Engineer: What is the target, and where does the binder sit?

Analyst: It is a BRCT domain-containing protein from a Dehalococcoidia bacterium, possibly just one domain of it. The site is a short helix and the loops beside it. The binding effects we discuss, like the structures, come from computation rather than laboratory measurement.

Engineer: The binder is a nanobody, numbered sequentially rather than by an antibody scheme.

The target sequence is: MAEKVETEKLPLAGKEFVITGRLESLSRQEAEEKIKALGGTAKDNVTKKTTYLVRGADPGGTKLVKAQELGTPQIDEKELLRILEGKS

The starting nanobody is: QVQLQESGGGLVQAGGSLRLSCAASGNIYSIDVMGWYRQAPGKEREFVAAISRSGIIAYADSVKGRFTISRDNAKNTVYLQMNSLKPEDTAVYYCASDQDLYWGQGTQVTVSS

The predicted pose of the binder on its target:
Amino acid sequence: MAEKVETEKLPLAGKEFVITGRLESLSRQEAEEKIKALGGTAKDNVTKKTTYLVRGADPGGTKLVKAQELGTPQIDEKELLRILEGKS
Amino acid sequence: QVQLQESGGGLVQAGGSLRLSCAASGNIYSIDVMGWYRQAPGKEREFVAAISRSGIIAYADSVKGRFTISRDNAKNTVYLQMNSLKPEDTAVYYCASDQDLYWGQGTQVTVSS
């Protein structure tokens, strides 16, 4: 029996994140690497495929408006950290 | 592919008003969100206001109640009505489009005390 592909079972498989603004607890690069390690992807622009917009400090308001237009859920850095730390 | 042209900047006394315009041209059918950023001397650029074609709006907290963004979709133009201006509003104001892919050249707003 073929084993299921581990990446397909990762906690963030199929999840796409856009980060806007500055994060306080980790760099943008560190956040993107952690997302990828859990099977997710990080993109620069909000689209219909975006799962979450992550709001840091001083976020780009045009991305916030786009997220509101598309109904994209917005999370703050605390929520992102819970996702990254609470998912194996 | 998209050109943005700001106008309406100038010198005004505290408590006064100005209206900025940003006209878009080129591939205008790709434009959804337009907005304004500003940059004061010695500071990083900051968000001011944005509006989508459908009328979804966001403002920075520092300008809520004083600034109003509006849009004329037929003219592909966004306006920023700035009332009750303060010296702290002095900055170069930039128009931006398509999640900050396109930028105008900037227009100076100077508020004297």
């Amino acid at each position: 029996m073929a084993e299921k592909v581990e990446t397909e079972k990762l906690p963030l498989a199929g999840k796409e994140f856009v980060i806007t603004g500055r994060l306080e607890s980790l760099s943008r690069q560190e956040a993107e690497e952690k997302i990828k390690a859990l099977g997710g992807t990080a993109k620069d622009n909000v689209t219909k495929k975006t799962t979450y917009l992550v709001r840091g400090a001083d976020p780009g308001g045009t991305k916030l408006v786009k997220a509101q237009e598309l109904g994209t859920p917005q999370i703050d850095e605390k929520e992102l950290l819970r996702i990254l730390e609470g998912k194996s | 592919q998209v050109q943005l042209q700001e106008s309406g900047g100038g010198l005004v006394q505290a408590g006064g008003s100005l209206r900025l315009s940003c006209a878009a041209s080129g591939n205008i059918y790709s434009i959804d969100v337009m907005g304004w950023y500003r940059q004061a001397p010695g500071k990083e650029r900051e968000f001011v206001a944005a509006i989508s074609r459908s009328g979804i709006i966001a403002y920075a907290d520092s300008v809520k109640g004083r600034f109003t963004i509006s849009r004329d979709n037929a003219k592909n133009t966004v306006y920023l009505q700035m009332n009750s201006l303060k010296p702290e509003d002095t900055a170069v104001y930039y128009c931006a489009s398509d999640q900050d892919l396109y930028w105008g050249q900037g227009t100076q707003v100077t508020v004297s005390s």

The target helix runs from G61 to E69. The first mutant is A50N/I56T, in CDR2. A50 rests against target T62 and V65, and I56 against V65, Q68 and E69. What happens?

Analyst: It is a much poorer predicted binder, with no reliable placement on the target. Both mutations put polar groups beside V65, which probably prefers nonpolar neighbors, but their effects can't be separated.

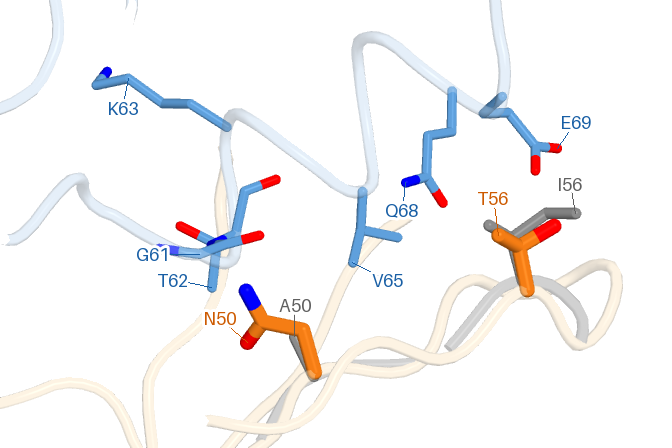
A50N/I56T overlaid on the parent pose near target T62, V65, Q68 and E69, with old side chains gray, new ones orange and target residues blue. The close-ups each come from a single predicted structure, whose polar contacts are dashed; the text counts only contacts that most of the models share.

Engineer: What about D32N, in CDR1? D32 forms a salt bridge with target K66 but also lies near the negative E69.

Analyst: That is expected to hurt. N32 hydrogen-bonds to E69 and gives up the salt bridge. The attraction to K66 apparently matters more than the repulsion from E69.

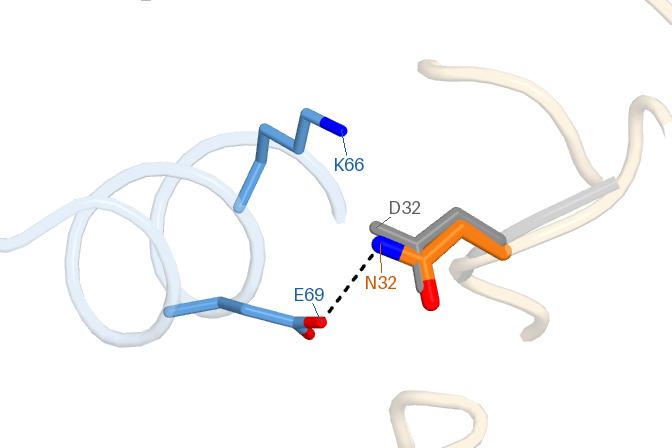
D32N with target K66 and E69.

Engineer: And A58L, in CDR2, where the alanine only grazes target V65?

Analyst: It is predicted to be beneficial. L58 reaches both L64 and V65 on the target, likely burying hydrophobic surface that alanine is too short to cover. This mutant becomes the parent sequence.

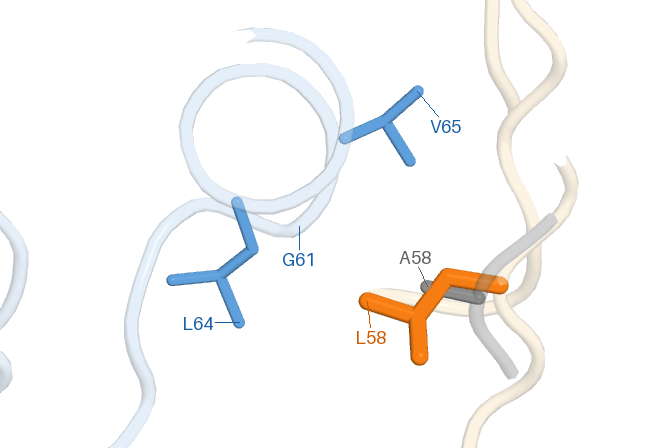
A58L with target G61, L64 and V65.

Engineer: Next is V33Q/A50R/Q99Y. V33 in CDR1 touches target T62, V65 and K66, and A50 touches T62. Q99 in CDR3 lies among target N45, V46, K63 and K66, hydrogen-bonding to the V46 backbone and, through its own backbone, to K63.

Analyst: The combination is expected to hurt badly, and no dependable complex emerges. All three replacements are larger, so crowding against the helix is plausible, though no single one can be blamed.

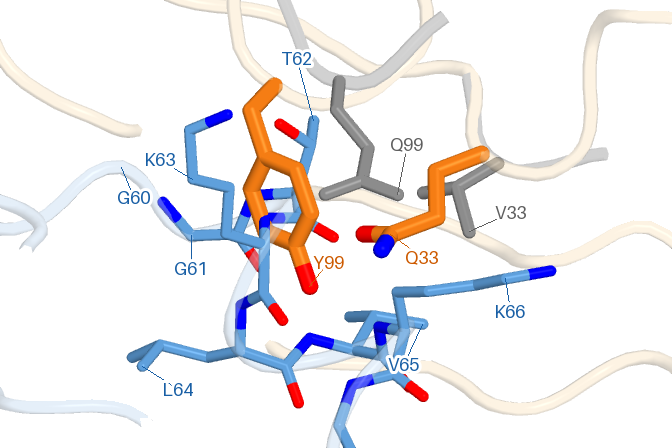
Q99Y and V33Q overlaid on the parent pose near target T62, K63, V65 and K66.

Engineer: How does I56P/Q99E fare? It replaces the isoleucine over target V65, Q68 and E69 and the glutamine beside V46 and K63.

Analyst: It is predicted to be strongly deleterious. E99 keeps the same neighbors and the V46 backbone bond, and even forms a salt bridge with K63. But P56 touches only E69, and framework Y37 loses target G60 and T62. Proline may uncover V65 or distort CDR2, although the glutamate could also contribute. A new salt bridge doesn't guarantee a better design.

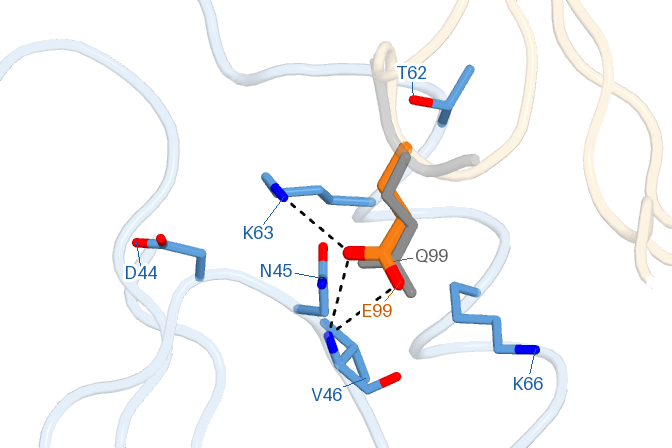
Q99E with target N45, V46, K63 and K66.

Engineer: What of I28T/D98N? These sit in CDR1 and CDR3, and neither has a lasting contact with the target.

Analyst: This mutant is a better predicted binder, and both mutations join the parent sequence. Neither new residue engages the target. Binder D32 now also leans against K66, while Y37 loses its contact with G60. Those shifts don't clearly explain the gain.

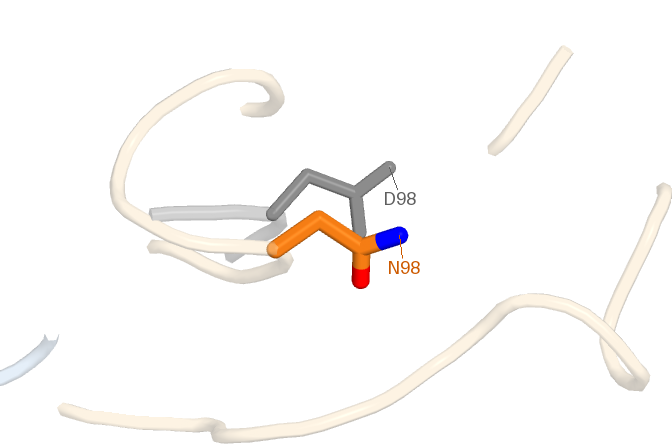
D98N, with no target residue close enough to draw.

Engineer: Consider D32T/A50K/I56P. D32 pairs with target K66, A50 meets T62 and V65, and I56 covers V65, Q68 and E69.

Analyst: A large loss in binding is predicted, and the docking becomes uncertain. The mutant removes the salt-bridging acid, puts a long cation in a small space and constrains the CDR2 backbone. Any of those could be responsible.

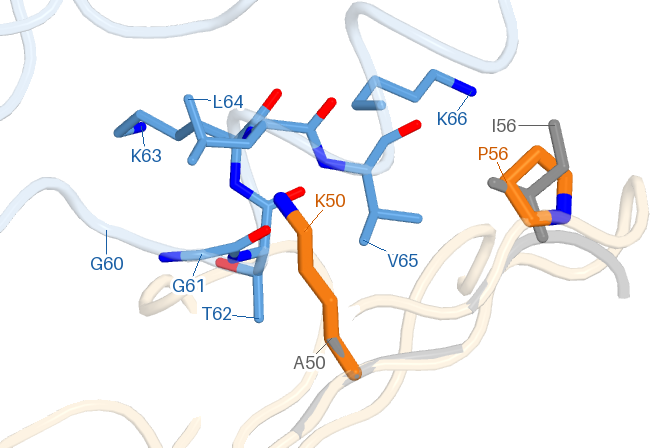
I56P and A50K overlaid on the parent pose near target T62, V65 and K66.

Engineer: And T28I/L58N/Q99M? T28 is off the interface, L58 covers target L64 and V65, and Q99 bonds to the V46 backbone.

Analyst: It is a far poorer predicted binder, without a convincing bound arrangement. Asparagine is less suited to the hydrophobic patch, and methionine lacks glutamine's hydrogen-bonding amide. The mutant also undoes I28T, so the cause is unresolved.

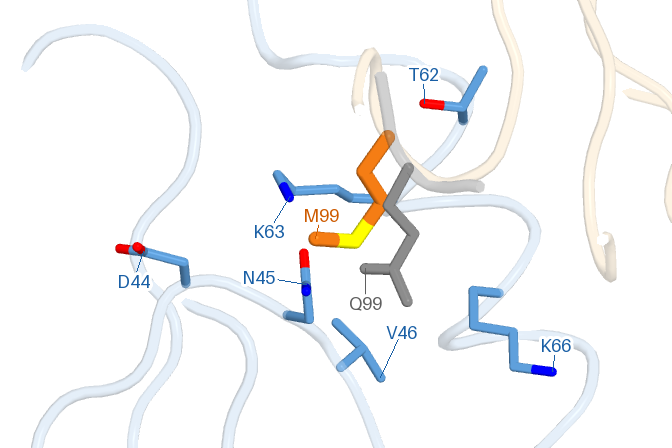
Q99M overlaid on the parent pose near target N45, V46, K63 and K66.

Engineer: What does Y29F do? That CDR1 tyrosine has no regular partner on the target.

Analyst: It is predicted to be neutral. F29 has none either, so the hydroxyl seems dispensable. The parent sequence keeps Y29.

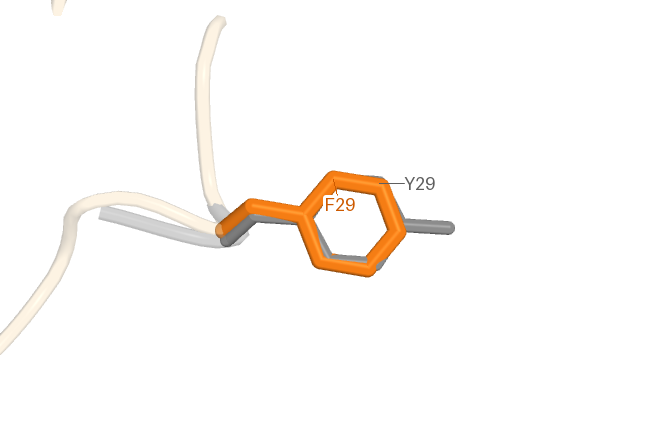
Y29F, with no target residue within drawing range.

Engineer: Then I56H/D100Y. I56 lies over target V65, Q68 and E69, while D100 in CDR3 hydrogen-bonds to target T62.

Analyst: Together they are expected to hurt severely, leaving the nanobody with no clear position. Rings may fit poorly against the helix, and tyrosine removes the carboxylate available to T62.

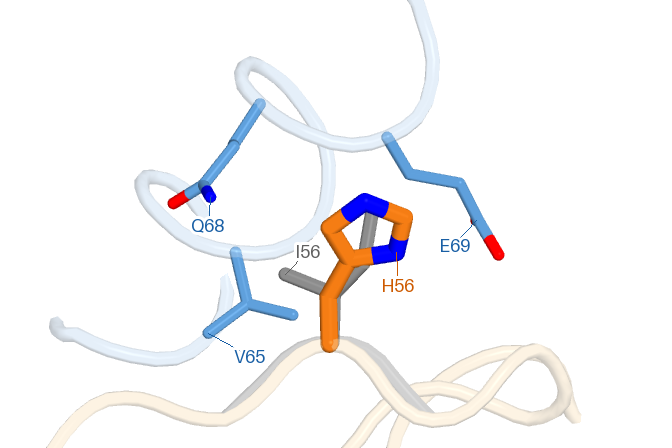
I56H overlaid on the parent pose near target V65, Q68 and E69.

Engineer: How about S54T/D100R? S54 in CDR2 hydrogen-bonds to target E69, and D100 to T62.

Analyst: The pair is predicted to be highly deleterious, and the modelled complex is unreliable. Arginine would bring positive charge to the start of the helix, where exposed backbone NH groups generally favor anions. That makes it a suspect, but S54T isn't tested alone.

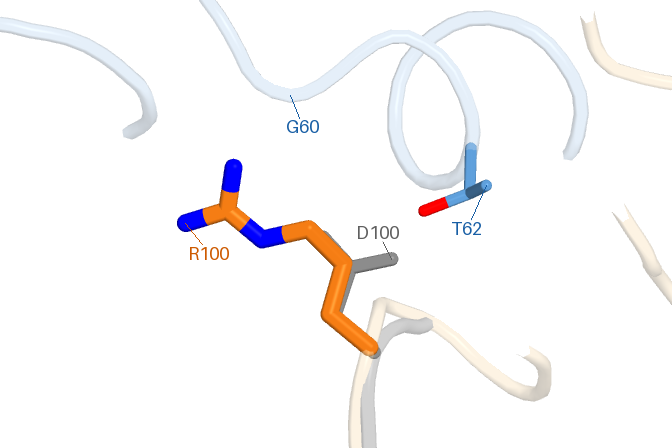
D100R overlaid on the parent pose near target G60 and T62.

Engineer: What about L101R, in CDR3? The leucine makes no persistent target contact.

Analyst: Predicted binding is essentially unchanged. R101 also stays clear of the target, which probably explains why the charge is tolerated. It isn't carried forward.

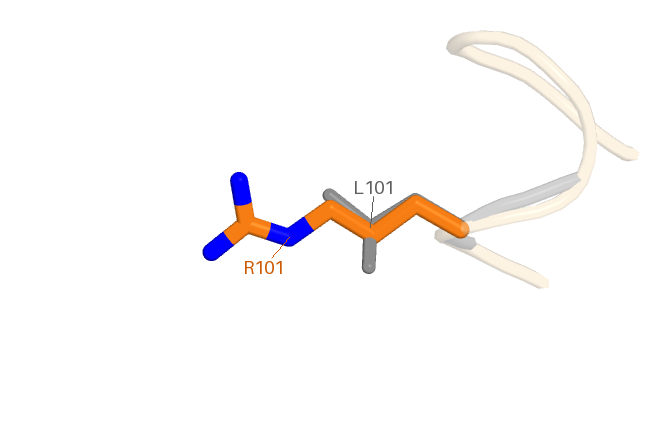
L101R, with no target residue near enough to show.

Engineer: Now I51F/Q99H. I51 in CDR2 just brushes target V65, and Q99 nestles among N45, V46, K63 and K66.

Analyst: This one is a much poorer predicted binder, and its placement can't be trusted. Histidine may miss the V46 backbone bond, or phenylalanine may disturb the way CDR2 folds against the nanobody core.

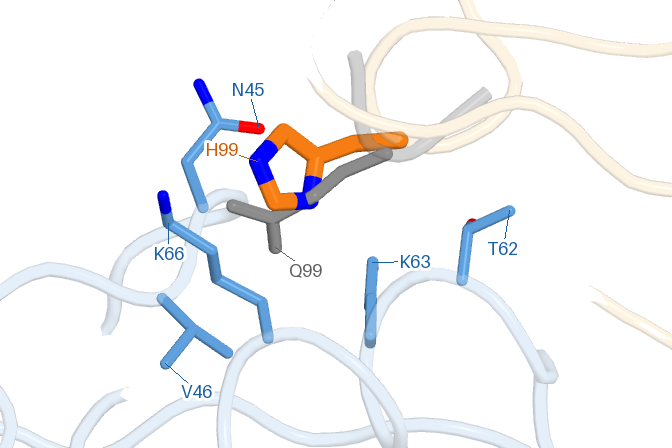
Q99H with target N45, V46, K63 and K66.

Engineer: And S52H, in CDR2? The serine hydrogen-bonds to target E69.

Analyst: It is expected to hurt a great deal. H52 presses against V65 and E69 without making that bond, and binder S54 loses its own bond to E69. Binder D32 is no longer near E69 either. The ring seems to disrupt an arrangement in which two small hydroxyls hold one carboxylate.

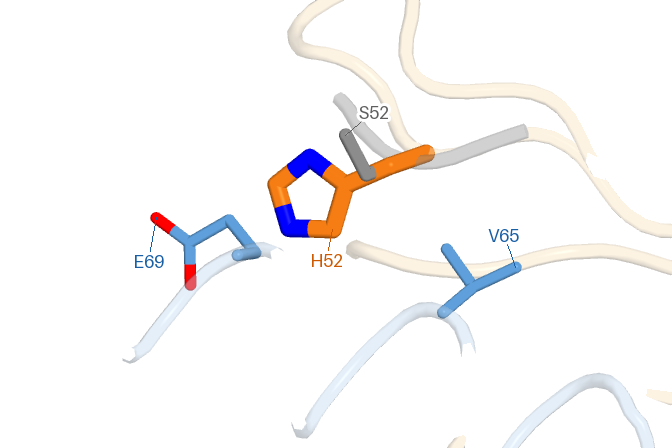
S52H with target V65 and E69.

Engineer: What happens with Y29F/I56V/D100E? Y29 is away from the target, I56 touches V65, Q68 and E69, and D100 bonds to T62.

Analyst: The set is expected to help, and it becomes the parent sequence. F29 remains off the interface, and V56 retains V65 and E69 but not Q68. E100 lies against target G60 and T62, keeps a bond to T62, and adds bonds to the backbone of G61, T62 and K63. Its own backbone bonds to T62 too, and binder Q99 gains bonds to T62 and K63.

Glutamate's extra methylene plausibly lets the carboxylate cap the start of the helix. Y29F alone is predicted to be neutral, but I56V and D100E aren't separated.

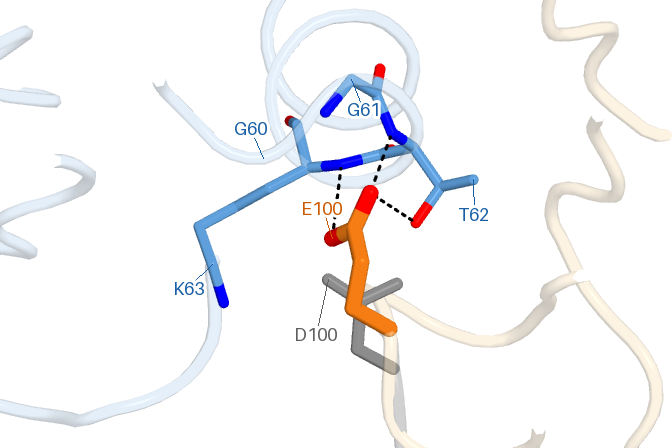
D100E with target G60, G61, T62 and K63.

Engineer: What about G35L, in CDR1? The glycine makes only glancing contact with target T62.

Analyst: It is predicted to be strongly deleterious. L35 meets target G61, and the interface rearranges. Binder A50 loses T62, and D32 no longer leans on K66. Q99 trades packing against N45 for a hydrogen bond and touches T62, while the binder's I57 backbone bonds to Q68. Leucine probably fills space the helix needs, and the new contacts don't compensate.

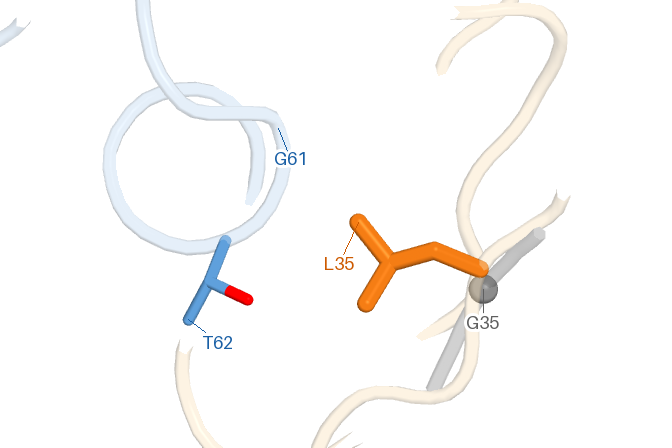
G35L with target G61 and T62.

Engineer: Take D32N/S52R/L58Y. D32 pairs with target K66, S52 touches and bonds to E69, and L58 covers L64 and V65.

Analyst: It is a far poorer predicted binder, with no well-defined binding mode. D32N is already expected to hurt by itself, and the two larger residues may add crowding.

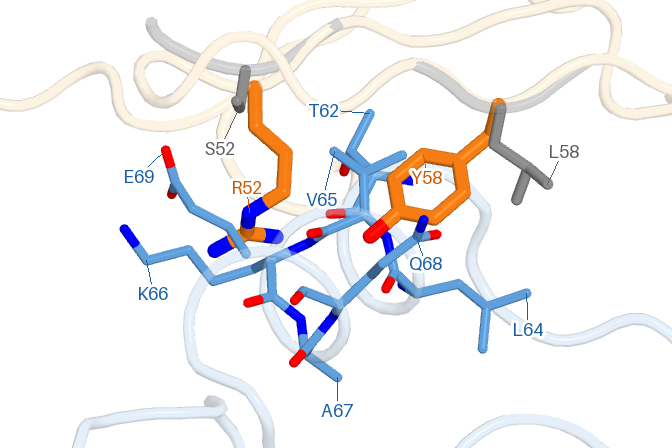
L58Y and S52R overlaid on the parent pose near target L64, V65 and E69.

Engineer: And S52R alone, replacing the serine that bonds to target E69?

Analyst: That is expected to hurt greatly, and no credible docking results. It could account for the triple mutant's loss by itself. Arginine complements glutamate in charge, but as with histidine, the position likely lacks room.

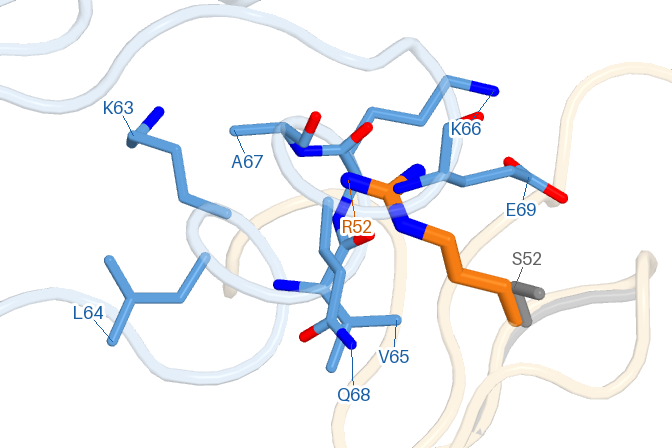
S52R overlaid on the parent pose near target V65, K66 and E69.

Engineer: Which design comes out best overall?

Analyst: The one carrying I28T/Y29F/I56V/A58L/D98N/D100E. It is a far better predicted binder than the start, with a confidently modelled interface.

Its sequence is: QVQLQESGGGLVQAGGSLRLSCAASGNTFSIDVMGWYRQAPGKEREFVAAISRSGVILYADSVKGRFTISRDNAKNTVYLQMNSLKPEDTAVYYCASNQELYWGQGTQVTVSS

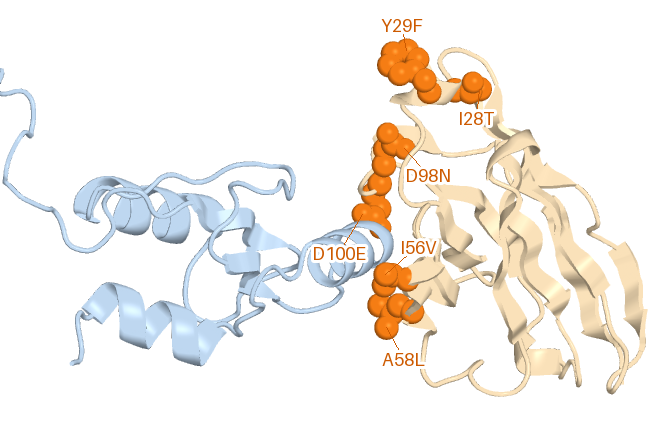
The final complex, with the target pale blue, the binder pale orange and the side chains that differ from the start as orange spheres.

Engineer: So what does this target want from a binder?

Analyst: The predictions favor a close fit around its helix. Binder V33, A50, V56 and L58 provide nonpolar cover around target V65, with leucine extending to L64, while G35 leaves room beside T62. Framework Y37 and F47 meet target G61.

Around that patch, they favor an acid at binder position 32 for K66 and small hydroxyls at 52 and 54 for E69. The best design also has E100 capping the helix and Q99 bonding to the V46 backbone and K63. Every mutant replacing Q99 is a poorer predicted binder, though each carries other changes.

They disfavor bulk at binder positions 35 and 52 and loss of the charge at 32. Less certainly, since the evidence comes from combinations, they argue against larger polar residues at 50, proline or polar residues at 56, and aromatic or positive residues at 100.